User: How does an antibody grip a site that mixes exposed hydrophobic side chains, charges and backbone groups seeking hydrogen bonds? My target is an Imm45 family immunity protein from Paracidovorax.

Target: MTEKINLANHQENLERGCILRCESNVDNQVDAVDLMIIELNINKEREYALLIITGYKAGLIYTILPKESFPSTEEGHVIDIEWLRSNWNKWGYLGFAEKDVYVIKNA

Starting Fv: VH: QVQLVQSGAEVKKPGASVKVSCKASGYISSNYYINWVRQAPRQGLEWMGMINPSSGSARYAQKFKDRVTMTRDTSTSTVYMELSSLRSEDTAVYYCARTYNDYFYFAGFYWGQGTLVTVSS VL: DIVMTQTPLSLSVTPGQPASISCRSSESLELLGRPTNLYWYLHKPGQPPQLLIYLVSNRESGVPDRFSGSGSGTDFTLKISRVEAEDVGVYYCMQATQFPLTFGGGTKVEIK

Backbone model:
């Protein structure tokens, strides 16, 4: 099983297909949403989005991330981790600070 | 319909702390957040932070993060806001306000009656 | 932080006449794929604030249809088609697009 790493401490850029688990620190009450980083190619422009994959809203796109979310010169399929942390207060799931978000890299 | 009932008015001296309670009555879902907003005399509304009463996870405005603590007691459906190192400019009416988080938006605030906290020498 | 600027600071309105309140944000409240989290509240003397309009233009249940909201981007407006005595109070806009949540400075509406 892949170890989950808190977004606040995650060092590597995130690849498409990574899951951001937005969960509470409190033990027995779960206030959690899983978002998958997905790649869109609308109008032949590379874009990334956060897809809801849990709960009754699973399958809906939560938000489409701006172009600043990925390196302009990098050819990989990655989200800039420093951008994501710095901008989570606006682009992330509104009930959850980055300290309550975990990166899950599933195979 | 859920109603929020807050504790009574308080008078404090500078340097003290105050702890205001906010009790929710009626049905509470895990999707509720309780926000704290204050209004000083002749001033506008100022958001202080919020707490998820189910999980206890709290988020504070930067201005208050070193002086505010939000906690909850699930057995009584009550949340608390404690503000320490009080100054005269902390004199205000303090509101708790509930919102639903429906993935895409806040559902807006539904407010308690307010609690006047007076800080005076 | 997103700064919300309301104009005017106060209105003195003859009963039955319209009123219009402007709210401008320091940056766009439009995020791709999400609704616009702009809200209007009325704070009547002696009462807690009450929600009037959510998500720019939706009236909360029980709010009279003389209240309407509109706008996009950075510019939003609350209109009262016919001001009544019960509409007296301070009106606030609020954004919940990003933390911290921020309010406009308020617009006091009075009857003359």
């Amino acid at each position: 099983m892949t170890e989950k790493i808190n977004l606040a401490n995650h060092q590597e850029n995130l690849e498409r297909g990574c899951i951001l688990r937005c969960e509470s620190n409190v033990d027995n009450q779960v206030d959690a949403v899983d978002l998958m980083i997905i790649e869109l190619n609308i109008n032949k422009e590379r874009e990334y989005a956060l897809l809801i994959i849990t709960g009754y809203k699973a399958g809906l796109i939560y938000t489409i991330l701006p172009k600043e979310s990925f390196p302009s010169t990098e050819e990989g399929h990655v989200i800039d981790i420093e951008w994501l942390r710095s901008n989570w207060n606006k682009w992330g799931y509104l009930g959850f600070a980055e300290k309550d978000v975990y990166v899950i890299k599933n195979a | 319909q859920v109603q929020l009932v807050q504790s009574g008015a308080e008078v404090k001296k500078p340097g003290a702390s105050v702890k205001v309670s906010c009790k929710a009555s009626g049905y509470i879902s895990s999707n509720y957040y309780i926000n704290w907003v204050r209004q000083a005399p002749r001033q506008g509304l100022e958001w202080m932070g919020m707490i998820n009463p189910s999980s206890g996870s709290a988020r504070y405005a930067q201005k208050f993060k070193d002086r505010v603590t939000m906690t909850r007691d699930t057995s009584t459906s009550t949340v608390y806001m404690e503000l320490s190192s009080l100054r005269s400019e902390d004199t205000a009416v303090y509101y708790c306000a509930r919102t639903y988080n429906d993935y895409f938006y806040f559902a807006g605030f539904y407010w308690g009656q307010g609690t006047l906290v007076t800080v005076s020498s | 932080d997103i700064v919300m600027t309301q104009t005017p600071l106060s209105l003195s309105v003859t009963p039955g006449q319209p009123a219009s309140i402007s709210c401008r944000s320091s940056e766009s409240l439009e995020l791709l794929g999400r609704p616009t989290n702009l809200y209007w509240y009325l704070h009547k003397p002696g009462q807690p604030p009450q929600l009037l309009i959510y998500l720019v233009s939706n009236r909360e249940s029980g709010v009279p249809d003389r209240f309407s909201g509109s706008g996009s981007g950075t510019d939003f407006t609350l209109k009262i088609s016919r001001v009544e005595a019960e509409d007296v109070g301070v009106y606030y806009c609020m954004q919940a697009t990003q933390f911290p949540l921020t309010f406009g400075g308020g617009t006091k509406v009075e009857i003359k």

Advisor: It needs to pair nonpolar packing with well-placed polar partners. All structures and binding effects here come from prediction, not measurement. Binder residues carry HC or LC, for heavy or light chain, and unprefixed residues are the target's. Numbering is sequential along each chain. Each mutant is made from, and compared with, the best design so far: the reference.

User: Does HC F106Y push affinity up or down?

Advisor: Neither direction, the predictions suggest, so the reference stays. Either ring rests against L94, and the added hydroxyl finds no evident partner.

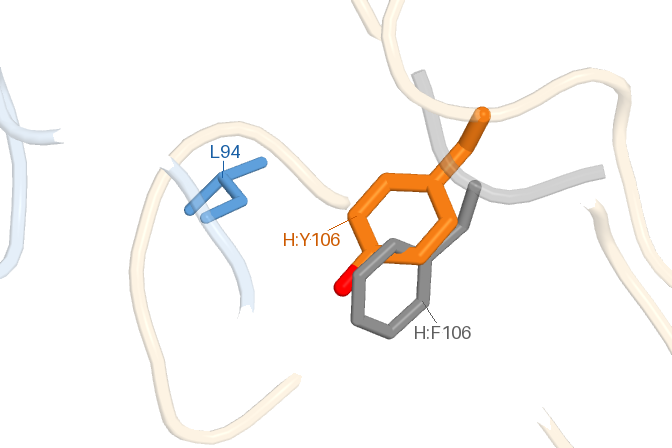
HC F106Y beside L94, with the old side chain gray, the new one orange and the target blue. Throughout, dashed lines are the polar contacts of just the one model drawn; only those that persist from model to model count as bonds in the text.

User: Should I expect LC L32E to leave binding intact, or change it?

Advisor: Expect a large change for the better; this becomes the reference. Like leucine, glutamate lies against I64 and hydrogen-bonds through its backbone to T63 and I64. It also approaches E47, which should repel it. Elsewhere, HC R59 gains contact with F96, LC L101 meets L94, and LC F99 shifts its packing from L94 to N89. None of this clearly explains so large a gain.

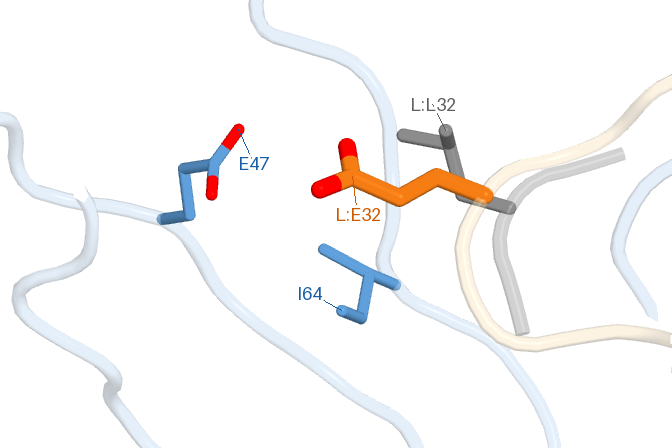
LC L32E with E47 and I64.

User: My colleague thinks HC G56A with LC R34Y binds more poorly than the reference. Is that true?

Advisor: Yes, far more poorly, by prediction. In the reference, HC G56 only grazes V26, while LC R34 lies against Y62 and T63 and hydrogen-bonds to Y62 and the K90 backbone. Losing arginine's bonds is a plausible cause, but the mutations come together and the mutant has no reliable pose.

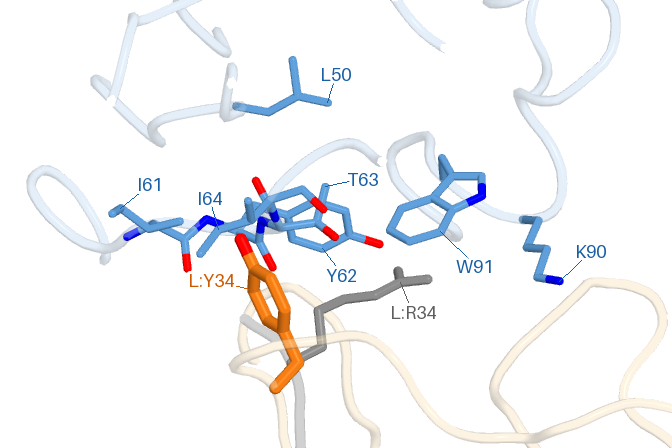
LC R34Y overlaid on the reference pose, near Y62, T63 and K90.

User: Is binding gained or reduced with HC R59Y plus LC R34L?

Advisor: Greatly reduced, as modelled. HC R59 had hydrogen-bonded to N89 and the L94 backbone while lying along G95, F96 and A97. Both arginines are now gone, and leucine's side chain cannot donate hydrogen bonds. The mutant cannot be placed with confidence, and neither mutation can be blamed alone.

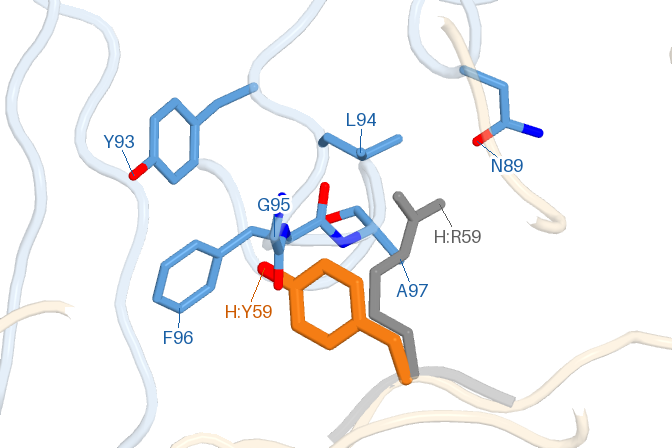
HC R59Y overlaid on the reference pose, near N89, L94 and A97.

User: I'd welcome your opinion on whether HC N31R with HC Y103G pushes affinity up or down.

Advisor: Up, in the prediction, and both carry forward. The tyrosine only brushed Y56 and K57; glycine makes a backbone hydrogen bond to Y62. Nearby, HC D102 gains one to K57 and HC N101 settles against L94, suggesting that flexibility lets CDR-H3 fit closer. HC position 31 trades a faint touch on Y56 for proximity to like-charged K57. The two contributions remain unseparated.

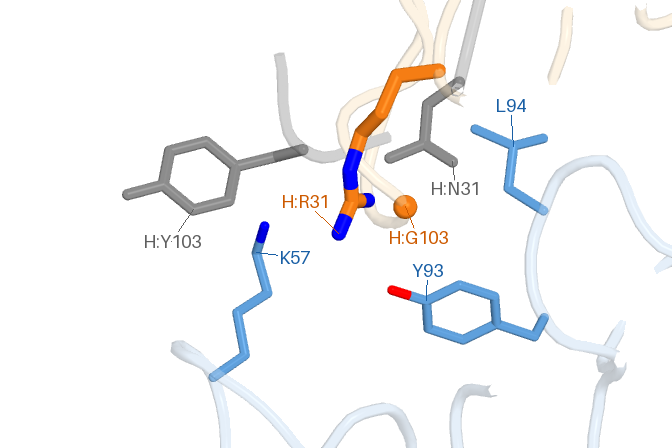
HC Y103G and HC N31R near K57, Y93 and L94, with the old binder overlaid on the new pose.

User: Would LC L31Y leave binding intact, or change it?

Advisor: Change it, much for the worse, as computed. Tyrosine keeps leucine's packing against K90 and W91 and adds a hydrogen bond to the K90 backbone. However, neighbouring LC E32 loses its backbone pairing with I64, so the larger ring may displace CDR-L1.

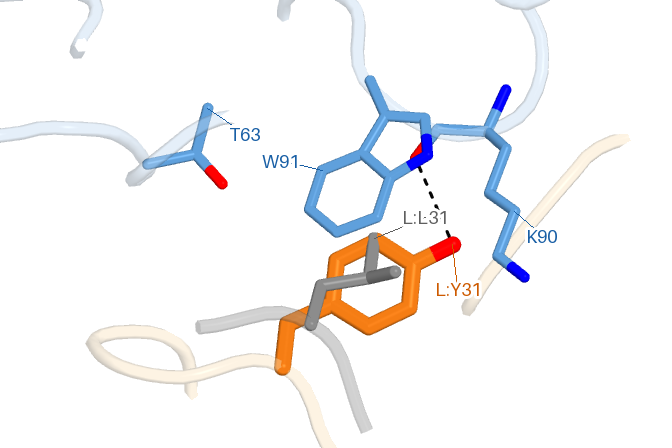
LC L31Y with T63, K90 and W91.

User: Does HC N101I with LC Q98W weaken binding, as my colleague suspects?

Advisor: Yes, predicted binding falls sharply. Isoleucine touches L94 and G95 but cannot reproduce asparagine's hydrogen bond to the L94 backbone. Tryptophan meets K90 as glutamine did, while LC E32 loses its bond to T63. Lost polar pairing, added bulk or both could be responsible.

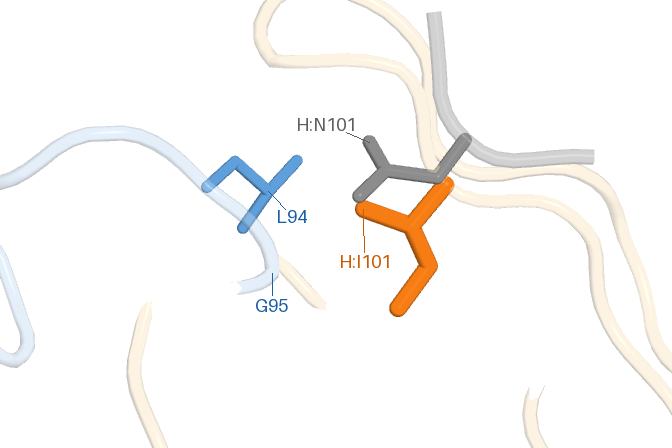
HC N101I with L94 and G95.

User: Is binding gained or reduced with HC Y33T plus HC F104M?

Advisor: Reduced, by a wide predicted margin. HC Y33 covered G95 and hydrogen-bonded to its backbone; the shorter threonine hardly reaches it. Methionine retains phenylalanine's contacts with K57 and Y62 but loses I52 and L60. Either ring, or both, may matter.

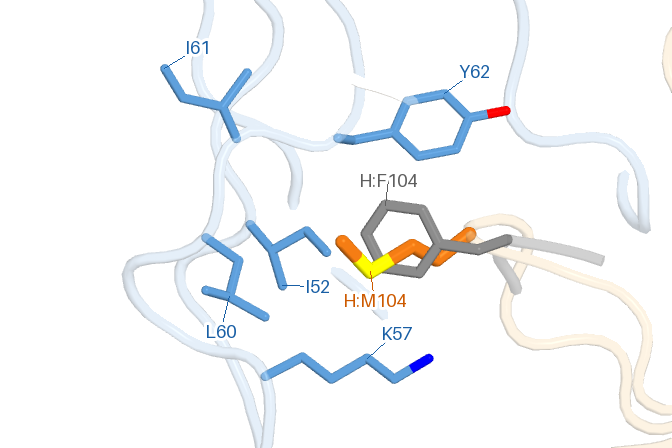
HC F104M with I52, K57, L60 and Y62.

User: Do HC G103Y and LC G33Y together move affinity up or down?

Advisor: Down, as modelled. The HC tyrosine contacts V33, I52, K57 and Y93, but glycine's backbone bond to Y62 disappears, as does that of HC D102 to K57. The LC tyrosine presses against I61 and I64, where glycine only skimmed the surface. Extra packing apparently fails to compensate.

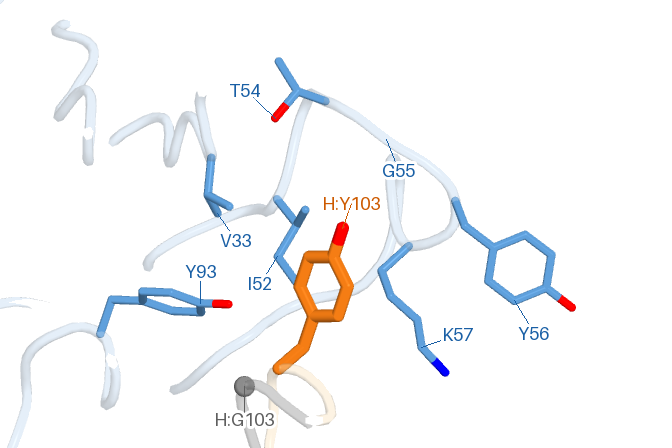
HC G103Y with V33, I52, K57 and Y93.

User: Should I expect HC G103I with LC G33V to preserve binding, or change it?

Advisor: Expect a change for the worse. Isoleucine reaches V33, K57, Y62 and Y93, and valine meets I61, T63 and I64. Yet the backbone bond to Y62 goes again, and HC N101 loses its hold on L94. At least one glycine seems valuable, though these pairs cannot show which.

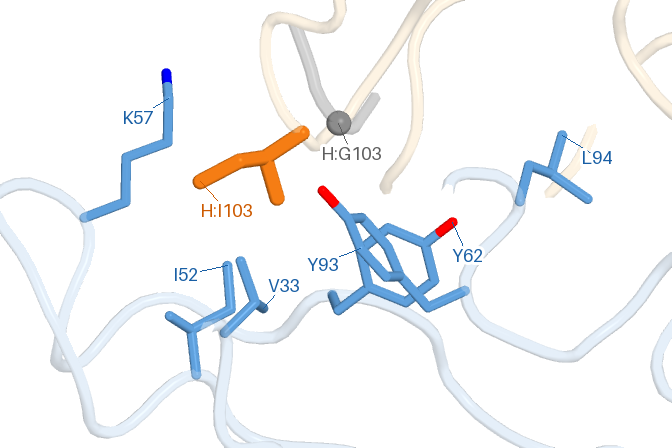
HC G103I with V33, K57, Y62 and Y93.

User: Is my colleague right that HC R59Y with LC T97Q binds more poorly than the reference?

Advisor: Yes, the predicted loss is large. Tyrosine keeps arginine's contact with A97 but drops the hydrogen bond to N89. Glutamine scarcely meets K90, where threonine was packed, and LC E32 loses its bond to T63. Both mutants containing HC R59Y fare badly, though neither isolates it.

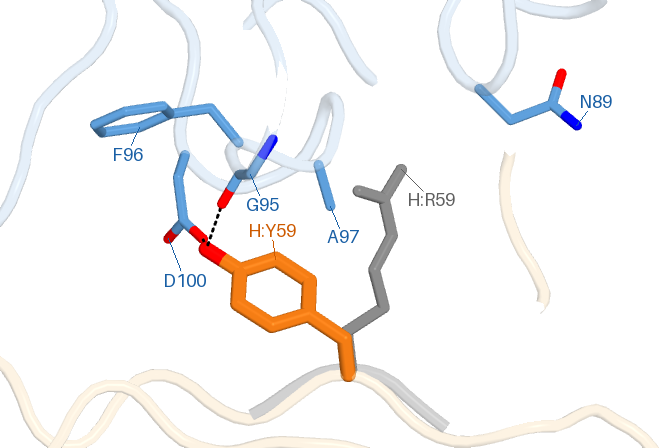
HC R59Y with N89, G95 and A97.

User: Is binding gained or reduced with HC D102N?

Advisor: Neither; predicted binding is about the same, and the reference stays. Neutral asparagine gives up the salt bridge to K57 but keeps the backbone hydrogen bond to it, so the charge appears dispensable.

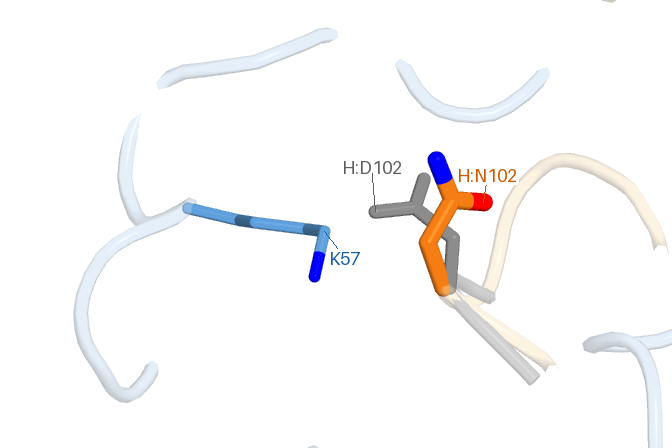
HC D102N with K57.

User: Which way do HC S55N and HC F109W together push affinity?

Advisor: Up, by prediction, making this the reference. Asparagine, like serine, only brushes the region around S24 and N25, and neither ring at HC position 109 steadily touches the target. HC R31 leaves K57 and forms a salt bridge with D31, while HC F104 loses L60. The benefit may be indirect, and the contacts do not assign it to either mutation.

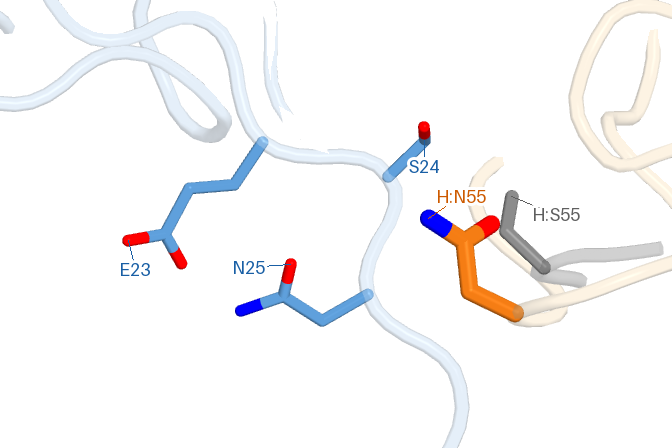
HC S55N with E23, S24 and N25.

User: Would LC E27N with LC R34Q leave binding intact, or change it?

Advisor: Change it, with a large computed loss. Asparagine forfeits glutamate's salt bridge to K90. Glutamine still lies against Y62 and T63 but lacks arginine's hydrogen bonds to Y62 and the backbones of K90, W91 and G92. Together, these shorter, neutral side chains seem unable to secure that loop.

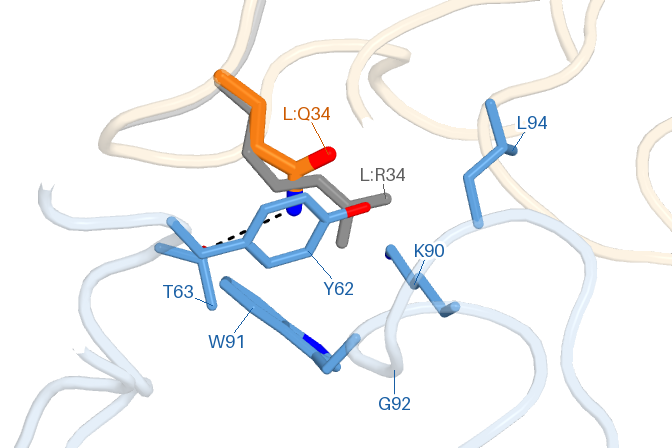
LC R34Q with Y62, T63, K90, W91 and G92.

User: My colleague expects poorer binding from HC S54Y with HC F104Y. Do you agree?

Advisor: No, predicted binding is comparable, so the reference stays. HC Y54 contacts S24 and V26 and hydrogen-bonds to Q29, where serine merely grazed V26. HC Y104 keeps the ring's contacts with I52, K57 and Y62 and adds a bond to the I61 backbone. The cost of stripping water from the hydroxyls may offset these additions.

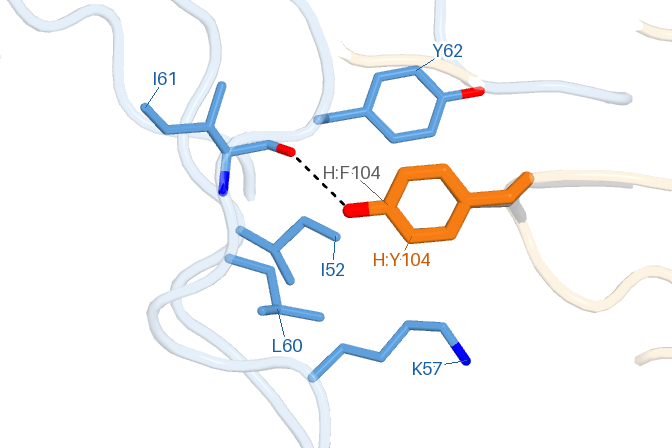
HC F104Y with I52, K57, I61 and Y62.

User: Which design ranks highest overall?

Advisor: The one carrying LC L32E with HC N31R, HC S55N, HC Y103G and HC F109W. Its predicted binding is far better than the start's, and its interface is modelled with confidence.

Final Fv: VH: QVQLVQSGAEVKKPGASVKVSCKASGYISSRYYINWVRQAPRQGLEWMGMINPSNGSARYAQKFKDRVTMTRDTSTSTVYMELSSLRSEDTAVYYCARTYNDGFYFAGWYWGQGTLVTVSS VL: DIVMTQTPLSLSVTPGQPASISCRSSESLELEGRPTNLYWYLHKPGQPPQLLIYLVSNRESGVPDRFSGSGSGTDFTLKISRVEAEDVGVYYCMQATQFPLTFGGGTKVEIK

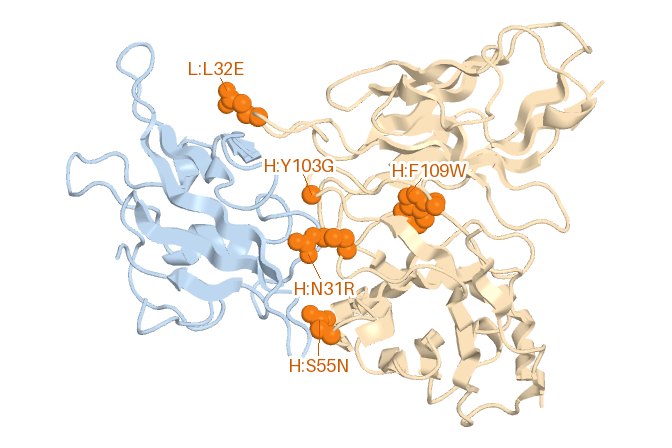
The final complex, with the target pale blue, the binder pale orange and side chains differing from the start as orange spheres.

User: What does this target want from a binder?

Advisor: The predictions favor hydrogen bonds to the loop from N89 to G95, largely to its backbone. These come from arginines at LC 34 and HC 59, asparagine at HC 101, tyrosine at HC 33 and the LC F99 backbone. Around K90, they favor acidic LC E27 and aliphatic LC L31. Glutamate at LC 32, beside I64, gives the clearest single gain.

In CDR-H3, they favor glycine at HC 103 and aromatic rings at HC 104, against I52 and Y62, and HC 106, against L94. Phenylalanine or tyrosine appears to serve at both, and HC 102 needs no charge. HC R31, HC N55 and HC W109 are worth keeping, though like most of these preferences, they rest on paired mutations.

Avoid replacing the arginines, putting tyrosine at LC 31, or enlarging HC G103 and LC G33 together. In these models, added packing does not make up for lost hydrogen bonds involving backbone.